Redesigning a minibinder against a C_GCAxxG_C_C family protein

The binder covers a mostly helical surface, part nonpolar and part charged, on a C_GCAxxG_C_C family protein from Gammaproteobacteria incertae sedis. Every structure and binding outcome described here is computed, not measured.

Target sequence: MSKCKEIAEKFCNGTSCSQAILSSYAEQYGLAPELAFKIAAGFSGGMGRTGNTCGALTGAIMVAGLEKGATHKEDQSAKQNTYDTVGELIAAFEQRWGTTECRELLGCNIGTAEGYEAARDQALFIVRCPEIVESAVEILERVIDQAEEE

Starting binder, 69 residues: NQQDDFDYSPAEFMAILRAALIELGIDPDMSDEELLEALEELSDNSDDPTTRRRALSMFFLLKRFLARQ

A model of the two together, with the target as the first chain:
Amino acid sequence: MSKCKEIAEKFCNGTSCSQAILSSYAEQYGLAPELAFKIAAGFSGGMGRTGNTCGALTGAIMVAGLEKGATHKEDQSAKQNTYDTVGELIAAFEQRWGTTECRELLGCNIGTAEGYEAARDQALFIVRCPEIVESAVEILERVIDQAEEE
Amino acid sequence: NQQDDFDYSPAEFMAILRAALIELGIDPDMSDEELLEALEELSDNSDDPTTRRRALSMFFLLKRFLARQ
């Protein structure tokens, strides 16, 4: 869980959820943290602040790609392993939270000015989003470690 | 994607932190050091995963707030 503490710290200090997650795993996969930051940037705010798929979940999915992803189209085993891992991540996230969508997780559609302001007024970005980020990292670590143990 | 700085006044931020501390069962009038120690203890040792996660985030948010004082 040392990654979870590192990522929670980054997020609570202002790094977006997807960027905090991906950048914290980048170097162990040979990816420059600055490139990880750029790659993850569009997934913040439920993909560009549209309130869609949560950036904590998409951040975890990108890490699964770094761990399991095929580097060539012919590697069908890596492709299947990636899809299985992502399916497991999404299923565990939905089991915990009931949804993958930022707007449903917060109860506010941050893709609108009104919904964003409501989320800010309720302090959801600091009293709820950190818990979701931490949960996503714990799910990611369990899913990756569980596969290795088996 | 520069929404990451939470745009709260110091008074607003402290009110949010105090409410969260009360929900965690921590006396918000403890010293800063005592608050950080209590939050870290809960984040490591609570039997409830939700309590652990909230304590960890409040630990880092309080550290951030104190560093800006």

The binder's opening loop and first helix lie near target R120, A123, F125 and I126. Its third helix runs past target A8, C12 and P130 to the acidic E131, E134 and E138. All swaps are in the binder, and each mutant is built on and compared with the incumbent, the best design so far.

What does Q3Y+D32F+T51V+K63E do to the starting design?

Prediction: This mutant is predicted to diminish binding and is set aside. Binder Y3 gains a backbone hydrogen bond to target Y116, while positions 32 and 51 stay clear of the target. Binder E63 puts a negative charge near target E9, and binder R64 loses its hydrogen bond to the backbone of target C12. Repulsion may contribute, but no single swap can be blamed.

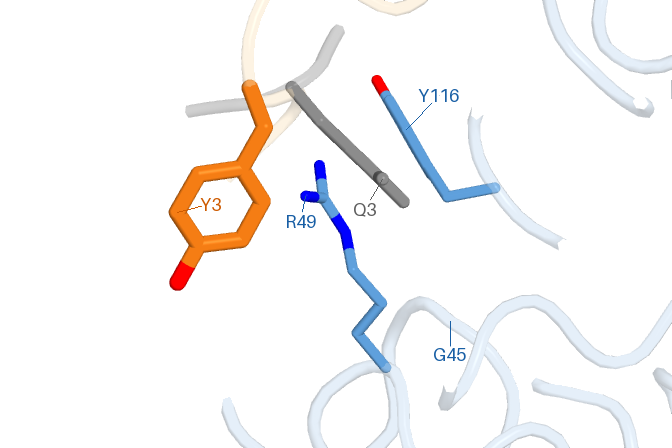
Q3Y is shown near target G45, R49 and Y116, with the old side chain gray, the new one orange and target residues blue. Only one of the repeated predictions is pictured each time, with dashes for its possible hydrogen bonds; the text goes by what most predictions agree on, which may be fewer bonds.

How does F6L, in the opening loop, fare?

Prediction: It is predicted to boost binding and becomes the incumbent. Leucine rests against target F125 and I126 just as phenylalanine does, and binder Q3 now reaches target F11 and the backbone of F125. The smaller nonpolar side chain may let the loop settle more closely.

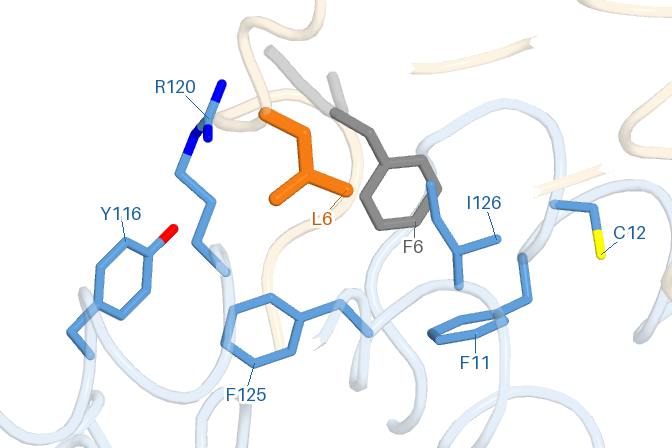
F6L is shown with target F11, C12, Y116, R120, F125 and I126.

What follows from lengthening a loop acid with D5E?

Prediction: The swap is predicted to diminish binding and is not kept. Binder D5 forms a salt bridge with target R49, whereas E5 lies against target Y116 and F125. Binder Q3 and D4 also lose contacts, suggesting that the longer side chain suits this loop less well.

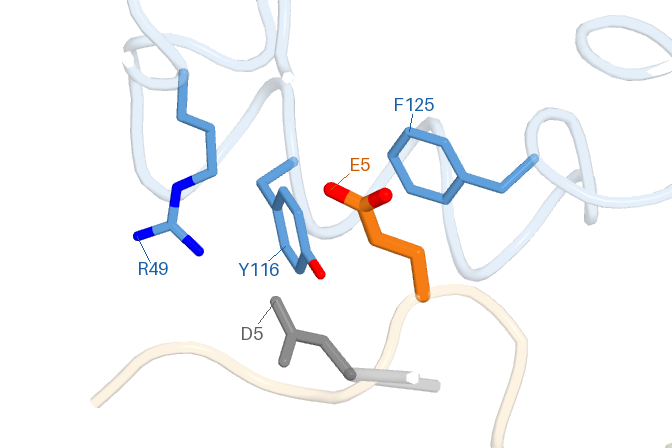
D5E is shown with target R49, Y116 and F125.

What is the effect of S57K in the third helix?

Prediction: It is predicted to diminish binding sharply, so serine stays. Binder S57 sits against target P130, and with lysine there the complex can no longer be modelled reliably. A long, charged side chain probably has no room where the helix comes so close to the target.

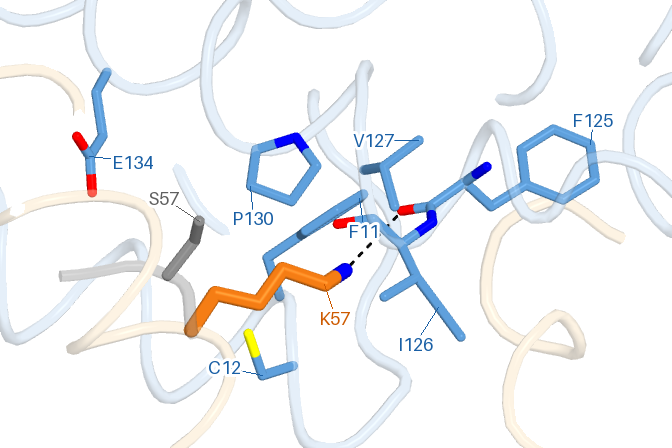
S57K is shown among target F11, C12, F125, I126, V127, P130 and E134.

And R53N, one turn earlier in that helix?

Prediction: This swap is predicted to diminish binding greatly and is dropped. Binder R53 stretches along target E131, E134 and S135 to form a salt bridge with E138. Of these, asparagine reaches only E134, and a new hydrogen bond from binder S57 to that residue does not compensate. Arginine's length and charge seem to outweigh its nearness to the positive target R96.

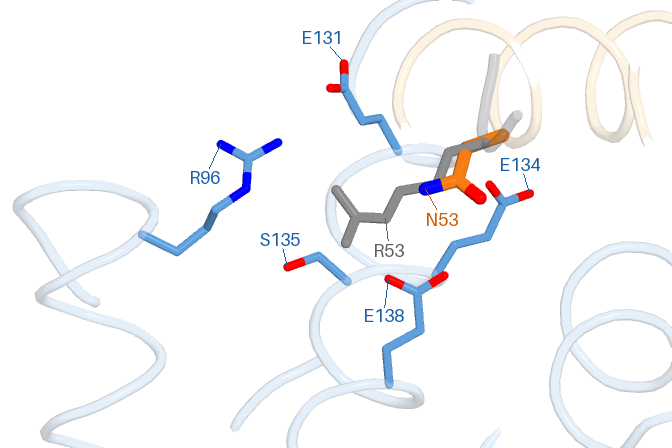
R53N is shown with target R96, E131, E134, S135 and E138.

What happens with F60K?

Prediction: The mutant is predicted to diminish binding severely and is discarded. Binder F60 covers target A8, E9 and C12, while the lysine version yields no dependable placement of the binder. Although lysine could in principle pair with target E9, it lacks the broad, flat face that this patch appears to favor.

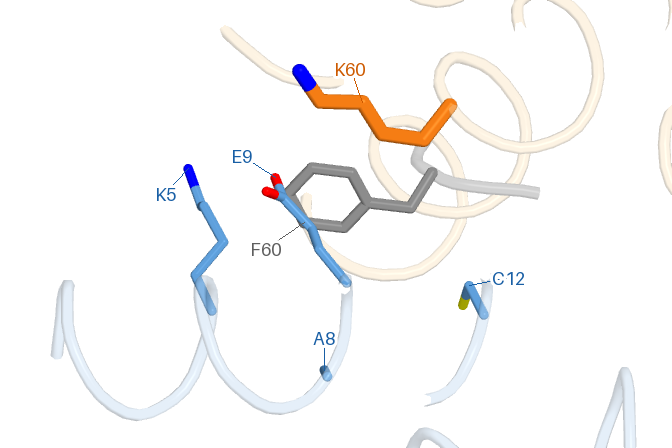
F60K is shown with target K5, A8, E9 and C12.

How does F60I, a nonpolar swap at the same position, compare with the incumbent?

Prediction: It too is predicted to diminish binding sharply, and F60 remains. Isoleucine still meets target A8, E9 and C12, though contacts shift in the binder's distant opening loop. The unchanged local partners do not explain the drop. Together with the lysine result, it suggests that the ring's size and shape matter.

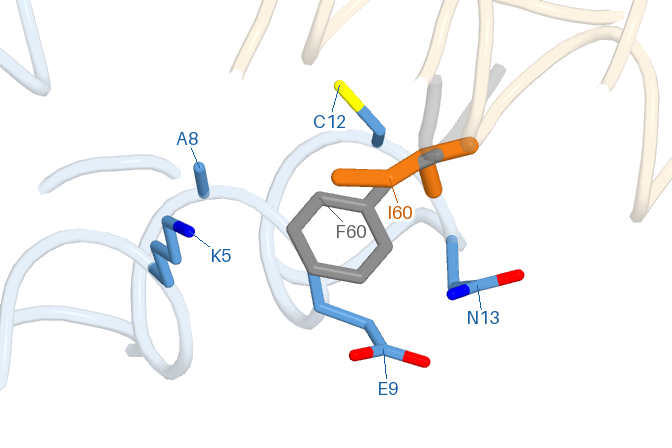
F60I is shown with target K5, A8, E9, C12 and N13.

What comes of removing a methyl group with T50S?

Prediction: The swap is predicted to boost binding, making this the new incumbent. Binder T50 only grazes target R96 and E131, but S50 forms a hydrogen bond to E131, and binder R53 adds a salt bridge to the same glutamate. Unbranched serine may aim its hydroxyl more freely.

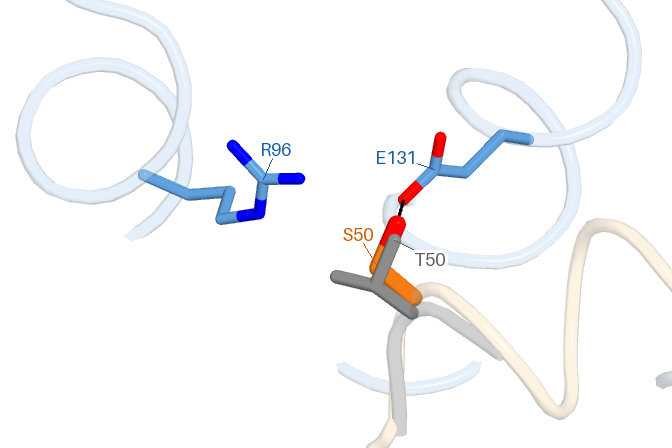
T50S is shown with target R96 and E131.

What does D5E do now that S50 is in place?

Prediction: Again it is predicted to diminish binding, and aspartate stays. This time binder E5 keeps the salt bridge with target R49, so a lost bridge cannot account for both results. The shorter acid is favored in both backgrounds, for reasons the contacts leave unclear.

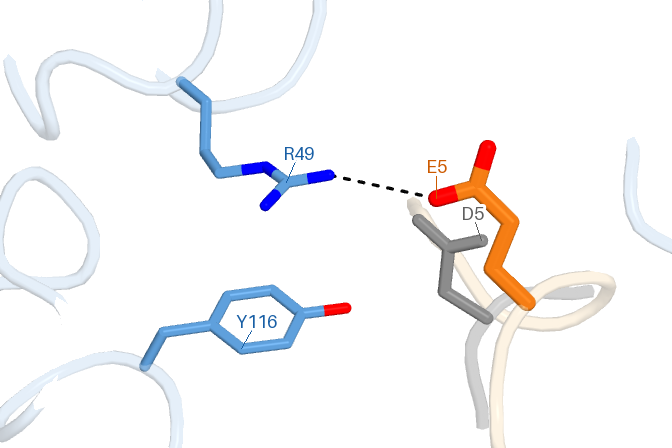
D5E is shown with target R49 and Y116.

How does L61F, in the third helix, turn out?

Prediction: It is predicted to leave binding about the same, so the incumbent stands. The ring keeps leucine's contacts with target C12 and I126 and extends to P130, while binder E12 gains a salt bridge with target R120. There seems to be room for a larger side chain, but added contacts need not bring a gain.

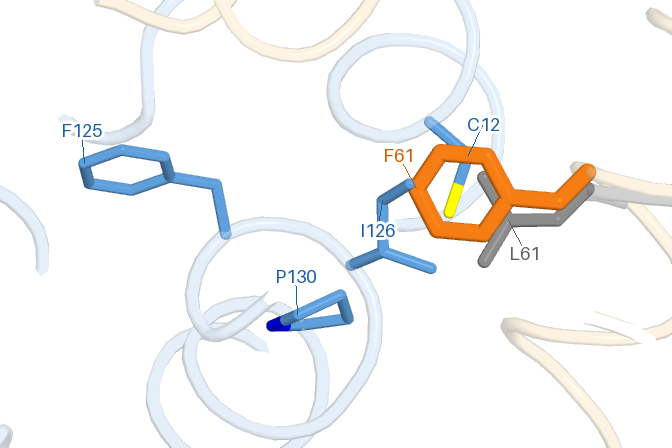
L61F is shown with target C12, F125, I126 and P130.

What about F13D in the first helix?

Prediction: This mutant is predicted to diminish binding by a wide margin and is rejected. Binder F13 leans on target I126, which aspartate hardly reaches. In the third helix, binder L56 also slips away from target A8 and E134. A short, charged side chain probably leaves a gap in the nonpolar cluster around target I126.

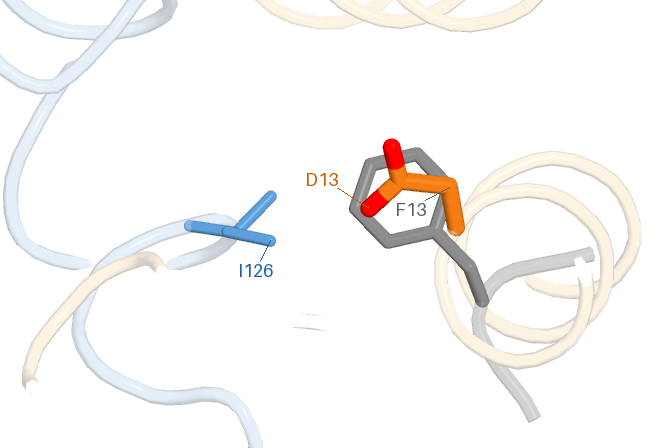
F13D is shown beside target I126.

What is the result of L6Q+R53L+L56S+L61I?

Prediction: The combination is predicted to diminish binding drastically and is abandoned. No trustworthy complex emerges. In the incumbent, binder L6 and L61 both meet target I126, L56 lies against target K5, A8 and E134, and R53 bridges to target E131 and E138. The swaps make two nonpolar contact residues polar and remove the arginine's charge. The earlier R53N result makes position 53 a suspect, but the effects cannot be separated.

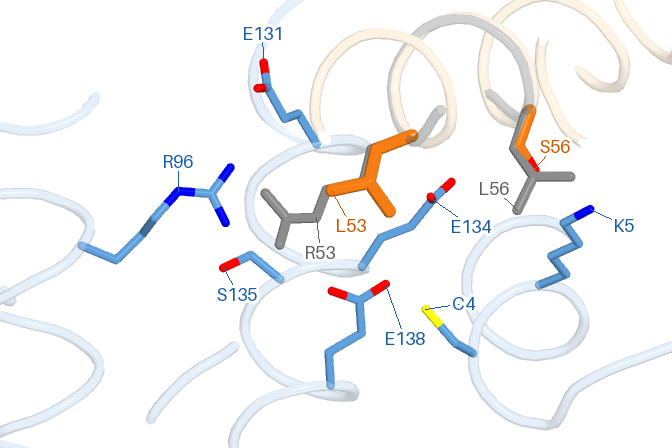
R53L and L56S are shown with target C4, K5, R96, E131, E134, S135 and E138.

Where does D4G+F13M+S57A+L61F lead?

Prediction: Together these swaps are predicted to boost binding, and all pass into the new incumbent. Binder G4 brushes target G14, M13 keeps the contact with target I126, A57 stays against target P130, and F61 spans target C12, I126 and P130. Binder M58 also joins in at target I126, and binder E12 pairs with target R120. The nonpolar surfaces may fit together better. L61F alone made little difference, and the other swaps are not isolated, so the credit belongs to the set.

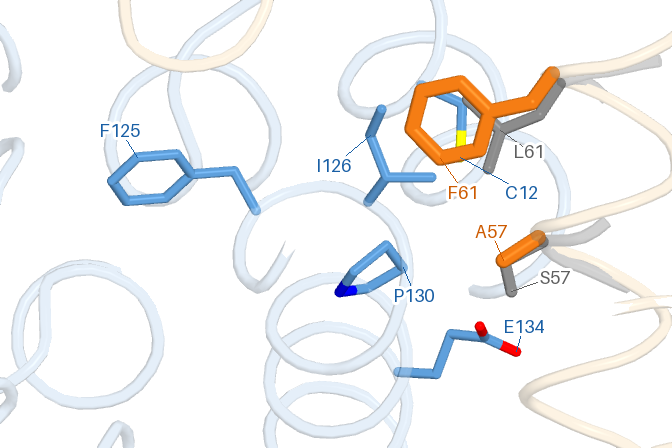
L61F and S57A are shown with target C12, F125, I126, P130 and E134.

How does Y8A+D44N+L56W+A57L perform?

Prediction: It is predicted to diminish binding heavily and goes no further. The model cannot settle on a bound arrangement. The swaps remove the binder Y8 ring from target R120 and I126, neutralize binder D44 opposite target K5, and add bulk beside target A8 and P130. Crowding at position 57 would agree with the S57K result, though any of these changes could contribute.

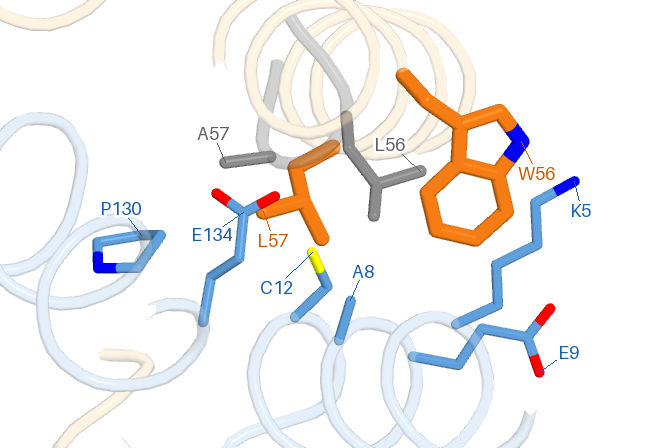
L56W and A57L are shown with target K5, A8, E9, C12, P130 and E134.

What does Q3Y do on its own?

Prediction: It is predicted to leave binding essentially unchanged, and glutamine is retained. Like binder Q3, tyrosine touches target F11 and F125, and it adds G14. Binder N1 also gains a hydrogen bond to the backbone of target G14. This end of the chain may be flexible enough that such contacts count for little.

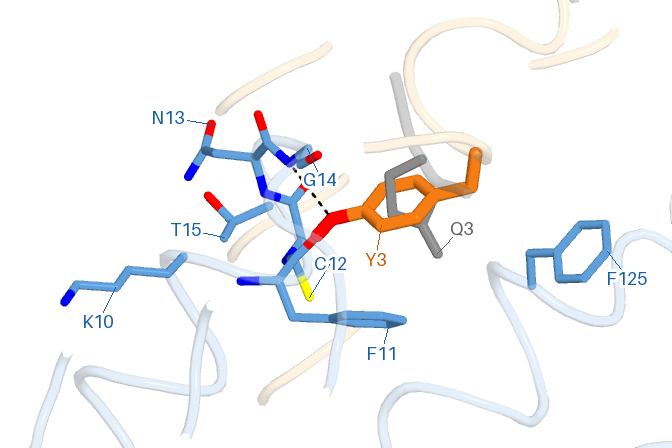
Q3Y is shown with target K10, F11, C12, N13, G14, T15 and F125.

What is the effect of S9P, just before the first helix?

Prediction: This swap is predicted to boost binding and gives a new incumbent. Neither serine nor proline makes lasting contact with the target. However, binder D5 now nestles against target Y116 and F125 and gains a backbone hydrogen bond to R120, while binder E12 and R64 lose contacts. Proline restricts the backbone, so it may act indirectly by holding the loop in a suitable shape.

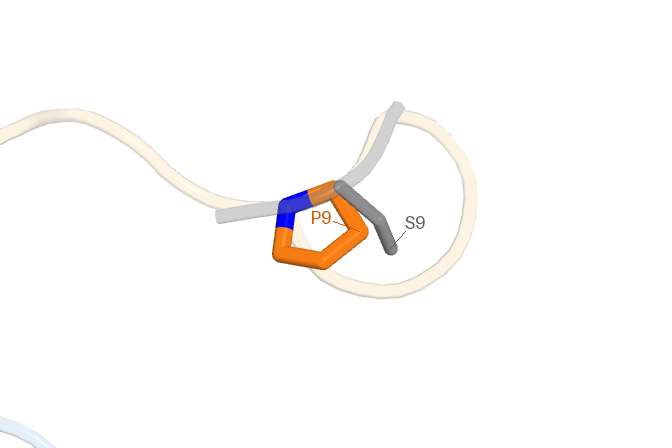
S9P is shown with no target residue close enough to be drawn.

How does F61M fare?

Prediction: The mutant is predicted to leave binding much as it is, so F61 stays. Methionine keeps target C12 and I126 but gives up P130, and binder R64 regains contact with target N13. Leucine, phenylalanine and methionine all seem to serve here, which points to a tolerant nonpolar site.

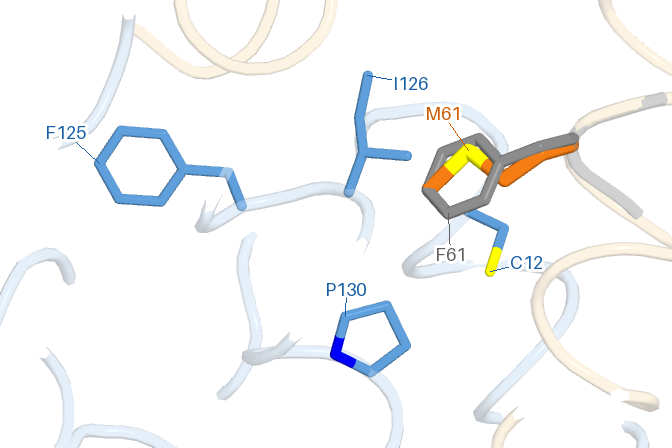
F61M is shown with target C12, F125, I126 and P130.

The best design overall carries D4G+F6L+S9P+F13M+T50S+S57A+L61F. It is predicted to bind far better than the starting design, and its interface is modelled with confidence.

Final binder: NQQGDLDYPPAEMMAILRAALIELGIDPDMSDEELLEALEELSDNSDDPSTRRRALAMFFFLKRFLARQ

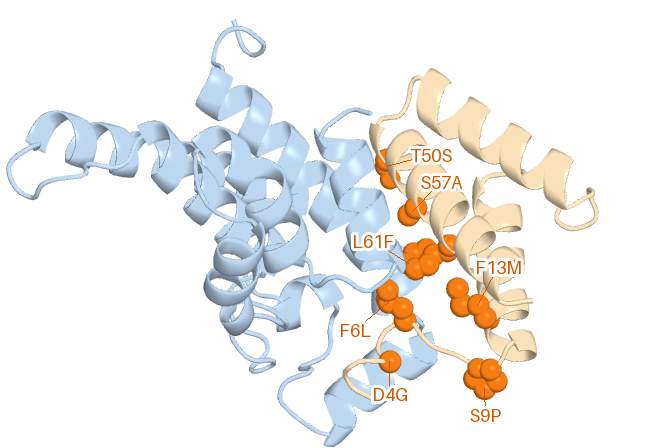
The whole final complex is shown with the target pale blue, the binder pale orange and the side chains that differ from the start as orange spheres.

The predictions favor a binder that surrounds target I126 and its neighbors with nonpolar side chains, supplied here by binder L6, Y8, M13, I16, M58 and F61. They favor leucine over phenylalanine at binder position 6, accept several sizeable nonpolar residues at 61, and disfavor aspartate at 13. Binder position 60 does best with phenylalanine over target A8, E9 and C12, with both lysine and isoleucine best avoided. Position 57, facing target P130, appears to need something small, such as alanine or serine.

On the acidic side of the site, the predictions favor arginine at binder position 53, reaching target E131 and E138, and serine at 50, hydrogen bonding to target E131. In the opening loop they favor aspartate over glutamate at 5, near target R49, and proline at 9. Binder Y8, L56 and D44, the partner of target K5, are sensible to retain, although they are changed only in combinations. An acid at binder position 63, near target E9, calls for caution on similarly limited evidence.